Client: Which surface of the target, a TIR domain-containing protein from a Candidatus Aminicenantes bacterium, does this minibinder cover?

The target is: MPPPESPIESKDAIRQIFISYSHKDKKFVNRLTIDLENAGMNVWVDEKKIKVGDSIPQKVEEGISGCDFFCLVISRHSVNSKWVEREYRTALNMQLSPGTTPKILPLLIEGVELPLLLREIKYADFSRDYKSGFNDLLNAIKKQ

The starting binder is: HRRERRRAFRLLRELDREAREALERYERRRAEGADEDVADADRMLTIFKLVLAFALIRRLARDFGASRDPEFQRLERRLRAYVRRLRRQ

A model of the two together, with the target as the first chain:
């Protein structure tokens, strides 16, 4: 059972978002986390260094096992487009049963070339303008 | 159906192996003192494979009633151990 759960389950379940990123993109992810939480999402991040009083292992484990959306931050610091194409295609082939497979959402934050085939897939483009990218992401989450 | 169940188990075994291999590379790079940027790709891959593997775990439990299958239980325990190993990094 994914933590934390909204007490309002009749209409809108709180979306569980996991963000995977290179630590060099942490400033972007910090901003994105705040904005997603303000939009009513629960956000799980892969945080390698623990702050006093908070446990990264608990957040990572819960997000890995129960997220609704897996956001993959793509930049020159993280994974390249060939990696994304290979692994994203594998995930799409697994998304045959509604409600069991998290939706994989690429988040492009820098001018990394995407293979033409990936341009047919919805991704959030933050590379031109952050607010435009955030709107792309919200639309993808709403459409589910 | 039995065919779809077998395919799901086959894919889960593959994801278990891939997650373990990526995790071992990540652990090795950390032990060698590699820059965190160099290790980031293996950590991201490990987490990605684990997310996919747990999606299959949920599917096998929900769609095929596999929660009592000894192989299911063994694989789930291993996958959770990989997550705990990532936590210690």
């Amino acid at each position: 059972m994914p933590p934390p759960e909204s007490p309002i389950e009749s209409k809108d379940a709180i979306r569980q978002i996991f963000i995977s990123y290179s630590h060099k993109d942490k400033k972007f992810v910090n901003r994105l986390t705040i904005d997603l939480e303000n939009a009513g999402m629960n956000v799980w991040v892969d945080e390698k260094k623990i702050k006093v009083g908070d446990s990264i292992p608990q957040k990572v484990e819960e997000g890995i096992s129960g997220c609704d959306f897996f956001c993959l931050v793509i930049s020159r610091h993280s994974v390249n487009s060939k990696w994304v194409e290979r692994e994203y295609r594998t995930a799409l082939n697994m998304q045959l049963s509604p409600g069991t497979t998290p939706k994989i959402l690429p988040l492009l934050i820098e001018g990394v070339e995407l293979p033409l085939l990936l341009r047919e897939i919805k991704y959030a483009d933050f590379s031109r303008d952050y607010k435009s990218g955030f709107n792309d992401l919200l639309n993808a989450i709403k459409k589910q | 159906h039995r065919r779809e169940r077998r395919r799901a188990f086959r894919l889960l075994r593959e994801l278990d192996r891939e997650a373990r291999e990526a995790l071992e590379r990540y652990e090795r790079r950390r032990a060698e003192g590699a820059d965190e940027d160099v290790a980031d790709a293996d950590r991201m891959l490990t987490i990605f494979k684990l997310v996919l593997a747990f999606a299959l775990i949920r599917r096998l439990a929900r769609d095929f009633g596999a929660s009592r299958d000894p192989e299911f239980q063994r694989l789930e325990r291993r996958l959770r151990a990989y997550v705990r190993r990532l936590r210690r990094q």

Consultant: It covers a stretch of helices, strands and loops, mostly with the second of its three helices. Target F18, I64 and F70 form a hydrophobic patch, flanked by polar S22, H23, D46 and K48 and by a helix bearing W83, E87 and M94. All structures and binding changes here are computed rather than measured.

Client: What does D40S+V51M do in the second helix?

Consultant: It is predicted to diminish binding. Binder D40 hydrogen-bonds to target S22 and H23 and forms a salt bridge with K48, whereas serine only grazes S22. Methionine at 51 keeps target I64 and F70, trading P102 for F18 and C67. The lost polar bonds are a plausible cause, but neither substitution is isolated.

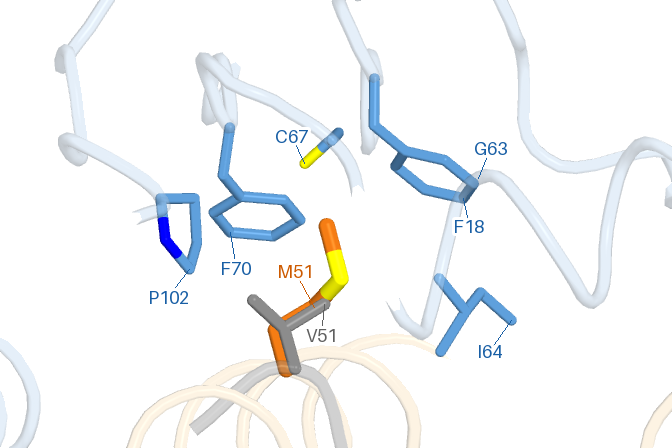
V51M is shown with the old side chain in gray, the new in orange, and target residues including I64, F70 and P102 in blue. The close-ups each come from a single predicted structure, whose polar contacts are dashed; only those that persist from model to model count as bonds in the text.

Client: And L11W, in the first helix?

Consultant: Predicted binding stays about level with the running best, still the starting binder. Leucine rests on target M94, and the broader tryptophan also reaches T90 and N93, to no evident benefit.

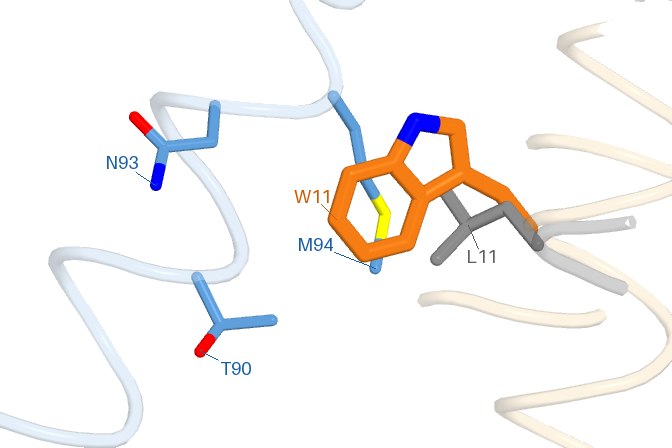
L11W is shown beside target T90, N93 and M94.

Client: What about E14Q+A39Q?

Consultant: The pair is predicted to boost binding and becomes the running best. Neither position, in the first and second helices respectively, touches the target steadily before or after, and binder D37 stops packing against target K24. The contacts don't explain the gain.

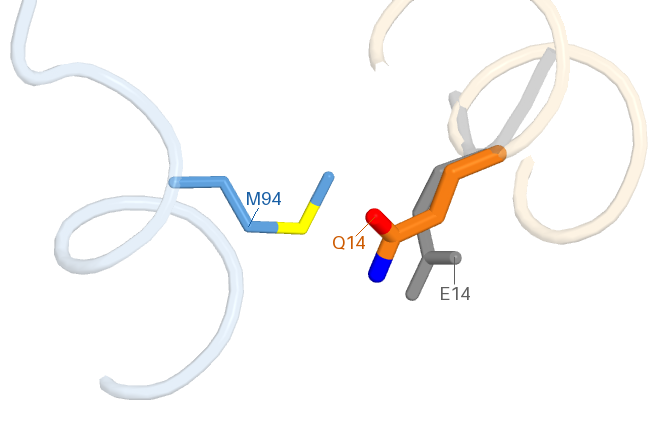
E14Q is shown near target M94, with the old binder overlaid on the new pose.

Client: What does L11R do to that design?

Consultant: It leaves predicted binding essentially unchanged. Leucine here only brushes target M94, as does arginine, which suggests a peripheral position that accepts a charge.

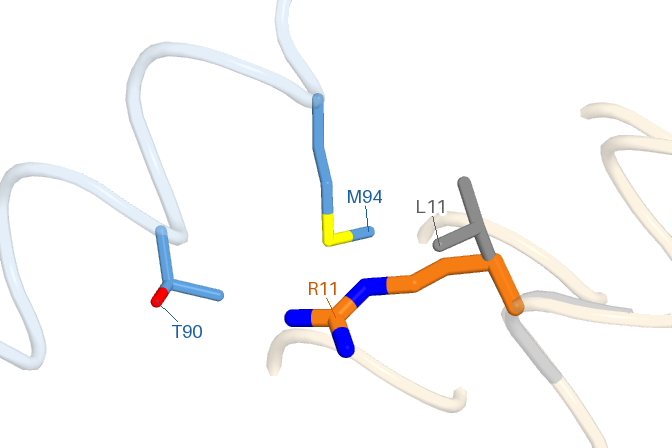
L11R is shown near target T90 and M94, with the old binder overlaid on the new pose.

Client: How does F54W fare in the second helix?

Consultant: No real change in binding is expected. Phenylalanine lies against target I64 and S65, while the larger tryptophan retains only S65. Elsewhere, binder D37 picks up target H77.

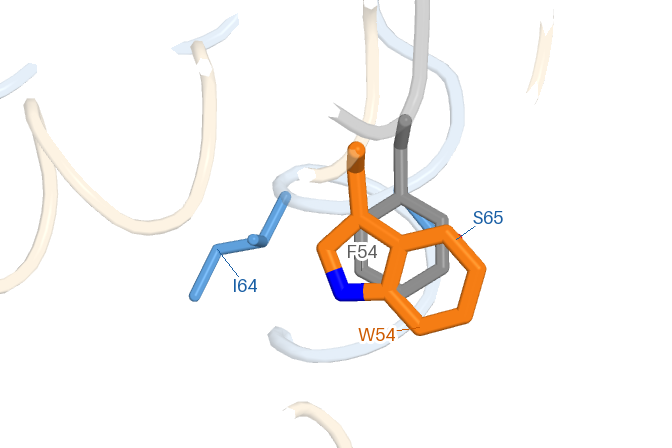
F54W is shown with target I64 and S65.

Client: What happens with L15F+D40Q?

Consultant: Together they are predicted to diminish binding. In the first helix, phenylalanine keeps leucine's contact with target M94 and adds T90. Glutamine at 40 still bonds to the backbone of target H23, but loses the other hydrogen bonds and, being neutral, the K48 salt bridge. Both designs replacing D40 fall behind, which points to the aspartate, though each carries a second substitution.

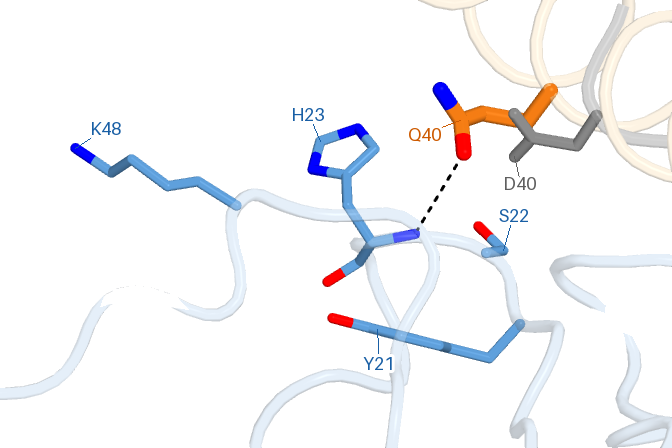
D40Q is shown with target Y21, S22, H23 and K48.

Client: And R88M, at the end of the third helix?

Consultant: Modelled binding holds steady. Arginine makes a backbone hydrogen bond with target K49, and methionine has no lasting contact, so that bond seems dispensable.

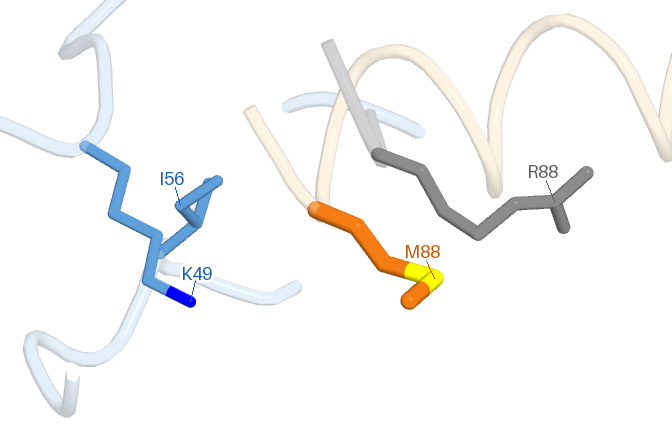
R88M is shown near target K49 and I56.

Client: What about F48M, in the middle of the second helix?

Consultant: The prediction is for much the same binding. Methionine preserves phenylalanine's packing on target F70 and I104 and adds Y88 and A91. A flexible hydrophobic chain can apparently stand in for the ring.

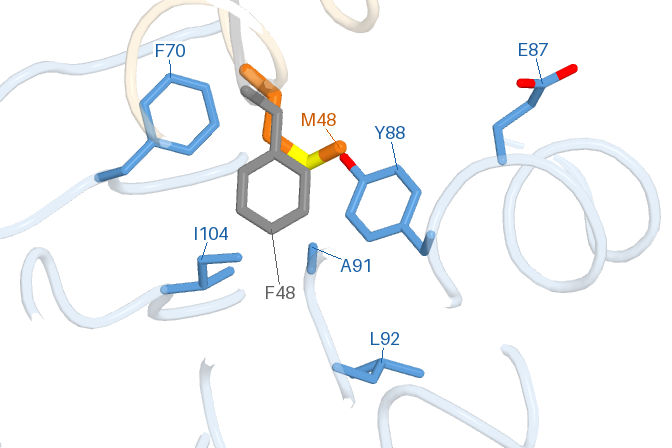
F48M is shown with target F70, Y88, A91 and I104.

Client: What does A55G do, farther along that helix?

Consultant: It is predicted to boost binding, and is carried into the running best. Alanine and glycine both only skim target T101 and P102. Removing the methyl group might let the helix settle against that loop, but the contacts give no explanation.

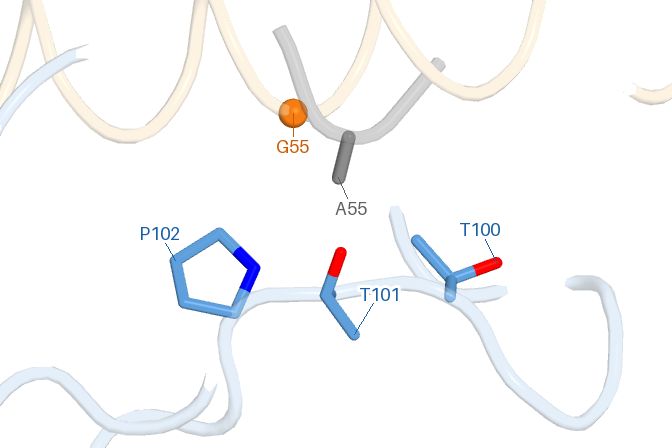
A55G is shown beside target T100, T101 and P102.

Client: And I47V+F54G, also in the second helix?

Consultant: This design is predicted to diminish binding. The shorter valine keeps target F18 and F70 but loses D46 and I64. Glycine at 54 also gives up I64 and hardly meets S65. Thinner hydrophobic packing is a likely cause, although glycine can also loosen a helix.

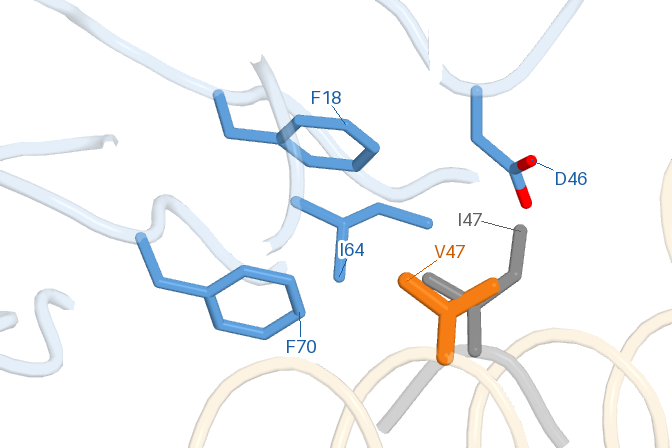
I47V is shown with target F18, D46, I64 and F70.

Client: How about M44L+V83H?

Consultant: That combination is also predicted to diminish binding. In the second helix, leucine keeps methionine's contacts with target Y21 and S78 and adds S20. In the third, histidine keeps valine's with target E61 and I64 and adds V60. However, binder L11 and L15 leave target M94, and binder R43 stops packing on target D46. The new shapes may shift the binder, but neither can be singled out.

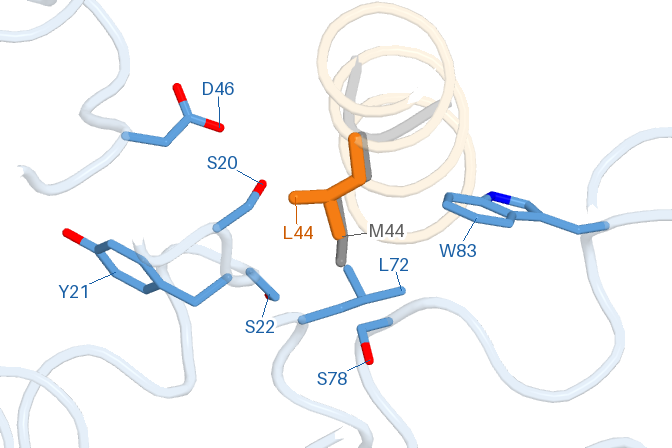
M44L is shown with target S20, Y21 and S78.

Client: What does V51L do alone?

Consultant: It is predicted to diminish binding sharply. Valine sits against target I64, F70 and P102. Leucine loses P102, and nearby binder I47 comes off target F70. This suggests a tight space where one more carbon disturbs the packing, consistent with the earlier design containing V51M.

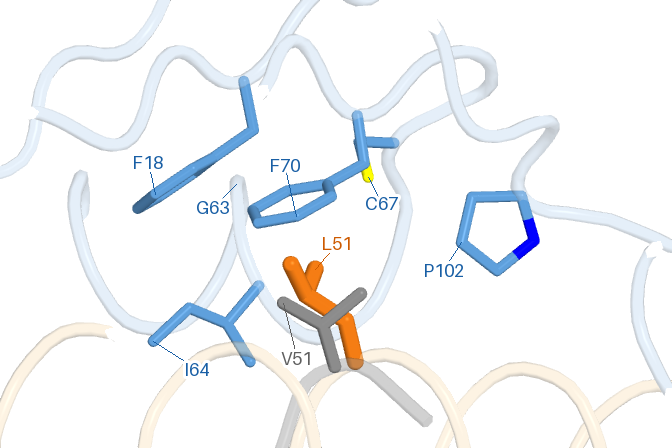
V51L is shown with target I64, F70 and P102.

Client: What about L11R+E18F+R59Y+S67R?

Consultant: The four are predicted to boost binding, and all join the running best. In the first helix, arginine at 11 stays on target M94, and phenylalanine at 18 reaches M94 where glutamate had no steady contact. In the second, tyrosine at 59 exchanges a hydrogen bond to target S97 for packing on L96. Loop position 67 stays clear of the target. Binder Q14 also gains target M94, and binder R25 gains W83. Aromatic rings suit the hydrophobic M94 and L96, so they may be responsible, but neither is isolated.

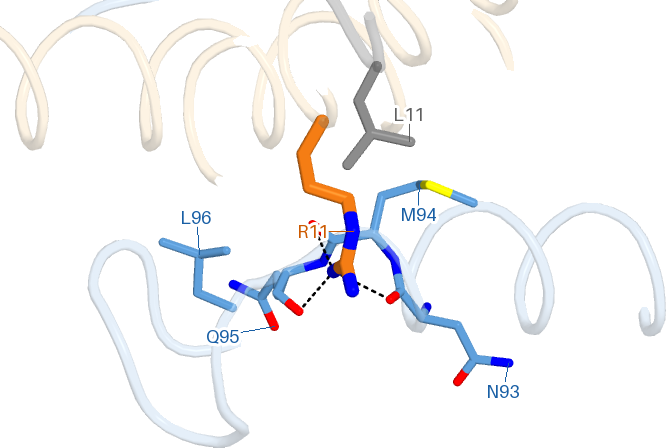
L11R is shown with target N93, M94, Q95 and L96.

Client: And F18Q+F48Y+L56I+V83F?

Consultant: This set is predicted to diminish binding greatly. Glutamine at 18 retains only a faint touch of target M94 and T90. Tyrosine at 48 keeps target F70 and I104 but leaves Y88, A91 and L92 for W83 and E87, bonding to the E87 backbone. Isoleucine at 56, in the second helix, stays on target L96, and phenylalanine at 83 adds target V60. Putting polar groups into two hydrophobic contacts could explain the drop, though any of the four may contribute.

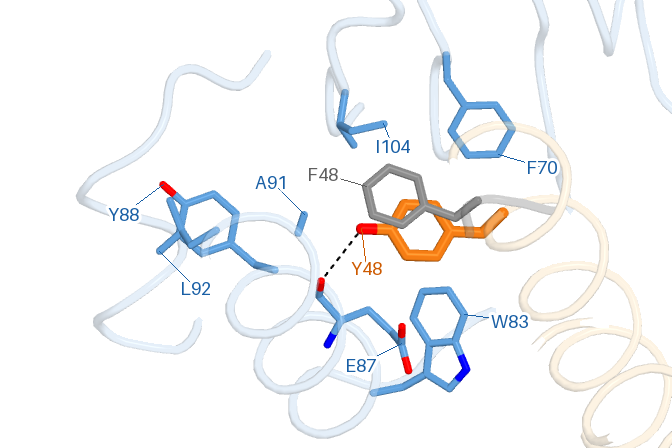
F48Y is shown with target F70, W83, E87, Y88 and I104.

Client: What comes of E36D+V51A+L56I+R87L?

Consultant: Predicted binding is about equal to that of the running best. In the second helix, the shorter aspartate still touches target H23 but loses its hydrogen bond, alanine keeps only target F70, and isoleucine just grazes M94 and L96. In the third, leucine replaces a salt bridge to target E61 with packing on P57, V60 and E61, while binder R80 and R84 take up bridges to E61. Gains may offset losses, but position 51 seems to tolerate shrinking better than growing.

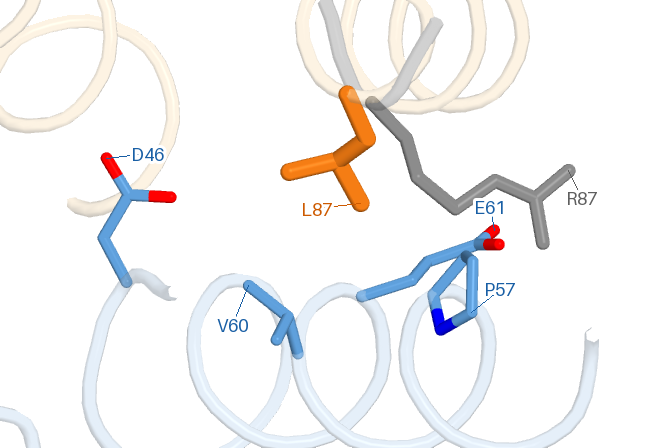
R87L is shown with target P57, V60 and E61.

Client: And R25Y, in the first helix?

Consultant: It makes no appreciable difference to predicted binding. Arginine and tyrosine can each lie flat against a ring, and both pack on target W83. Binder L45 adds target V84.

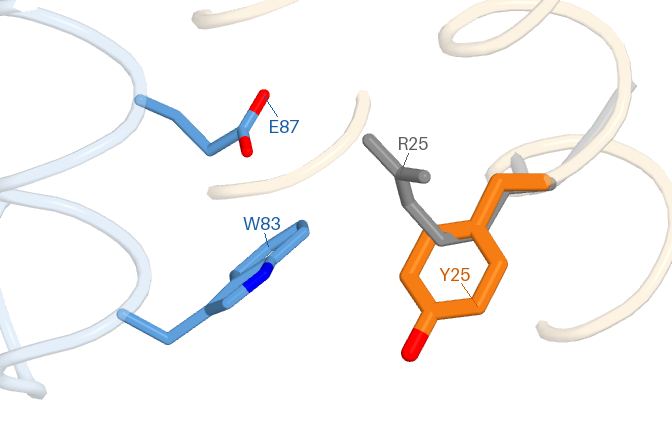
R25Y is shown beside target W83 and E87.

Client: Which design is best overall?

Consultant: The one carrying L11R+E14Q+E18F+A39Q+A55G+R59Y+S67R. It is predicted to bind far better than the starting binder, with a confidently modelled interface.

Its sequence is: HRRERRRAFRRLRQLDRFAREALERYERRRAEGADEDVQDADRMLTIFKLVLAFGLIRYLARDFGARRDPEFQRLERRLRAYVRRLRRQ

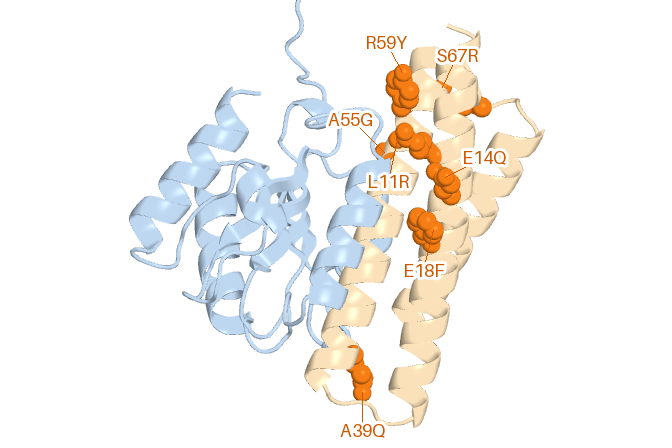
The whole final complex is shown with the target in pale blue, the binder in pale orange, and side chains that differ from the start as orange spheres.

Client: So what does this target want from a binder?

Consultant: The predictions favor a closely fitted hydrophobic face on the second helix. Binder I47, V51 and F54 cover the patch around target I64 and F70, while phenylalanine or methionine at 48 reaches target A91 and I104. Position 51 should stay small, and glycine is preferred to alanine at 55.

At the polar end, they favor aspartate at 40 for target S22, H23 and K48, with binder R43 pairing with target D46. The best design also pairs binder K49 with target E87, sets binder M44 on target Y21, and lays aromatic rings at 18 and 59 on target M94 and L96. Binder positions 11, 25 and 88 appear tolerant.

The clearest thing to avoid is leucine at 51. On weaker evidence, from combined substitutions, the predictions also discourage replacing D40, trimming 47 and 54 together, adding polar groups at 18 and 48, and enlarging 83.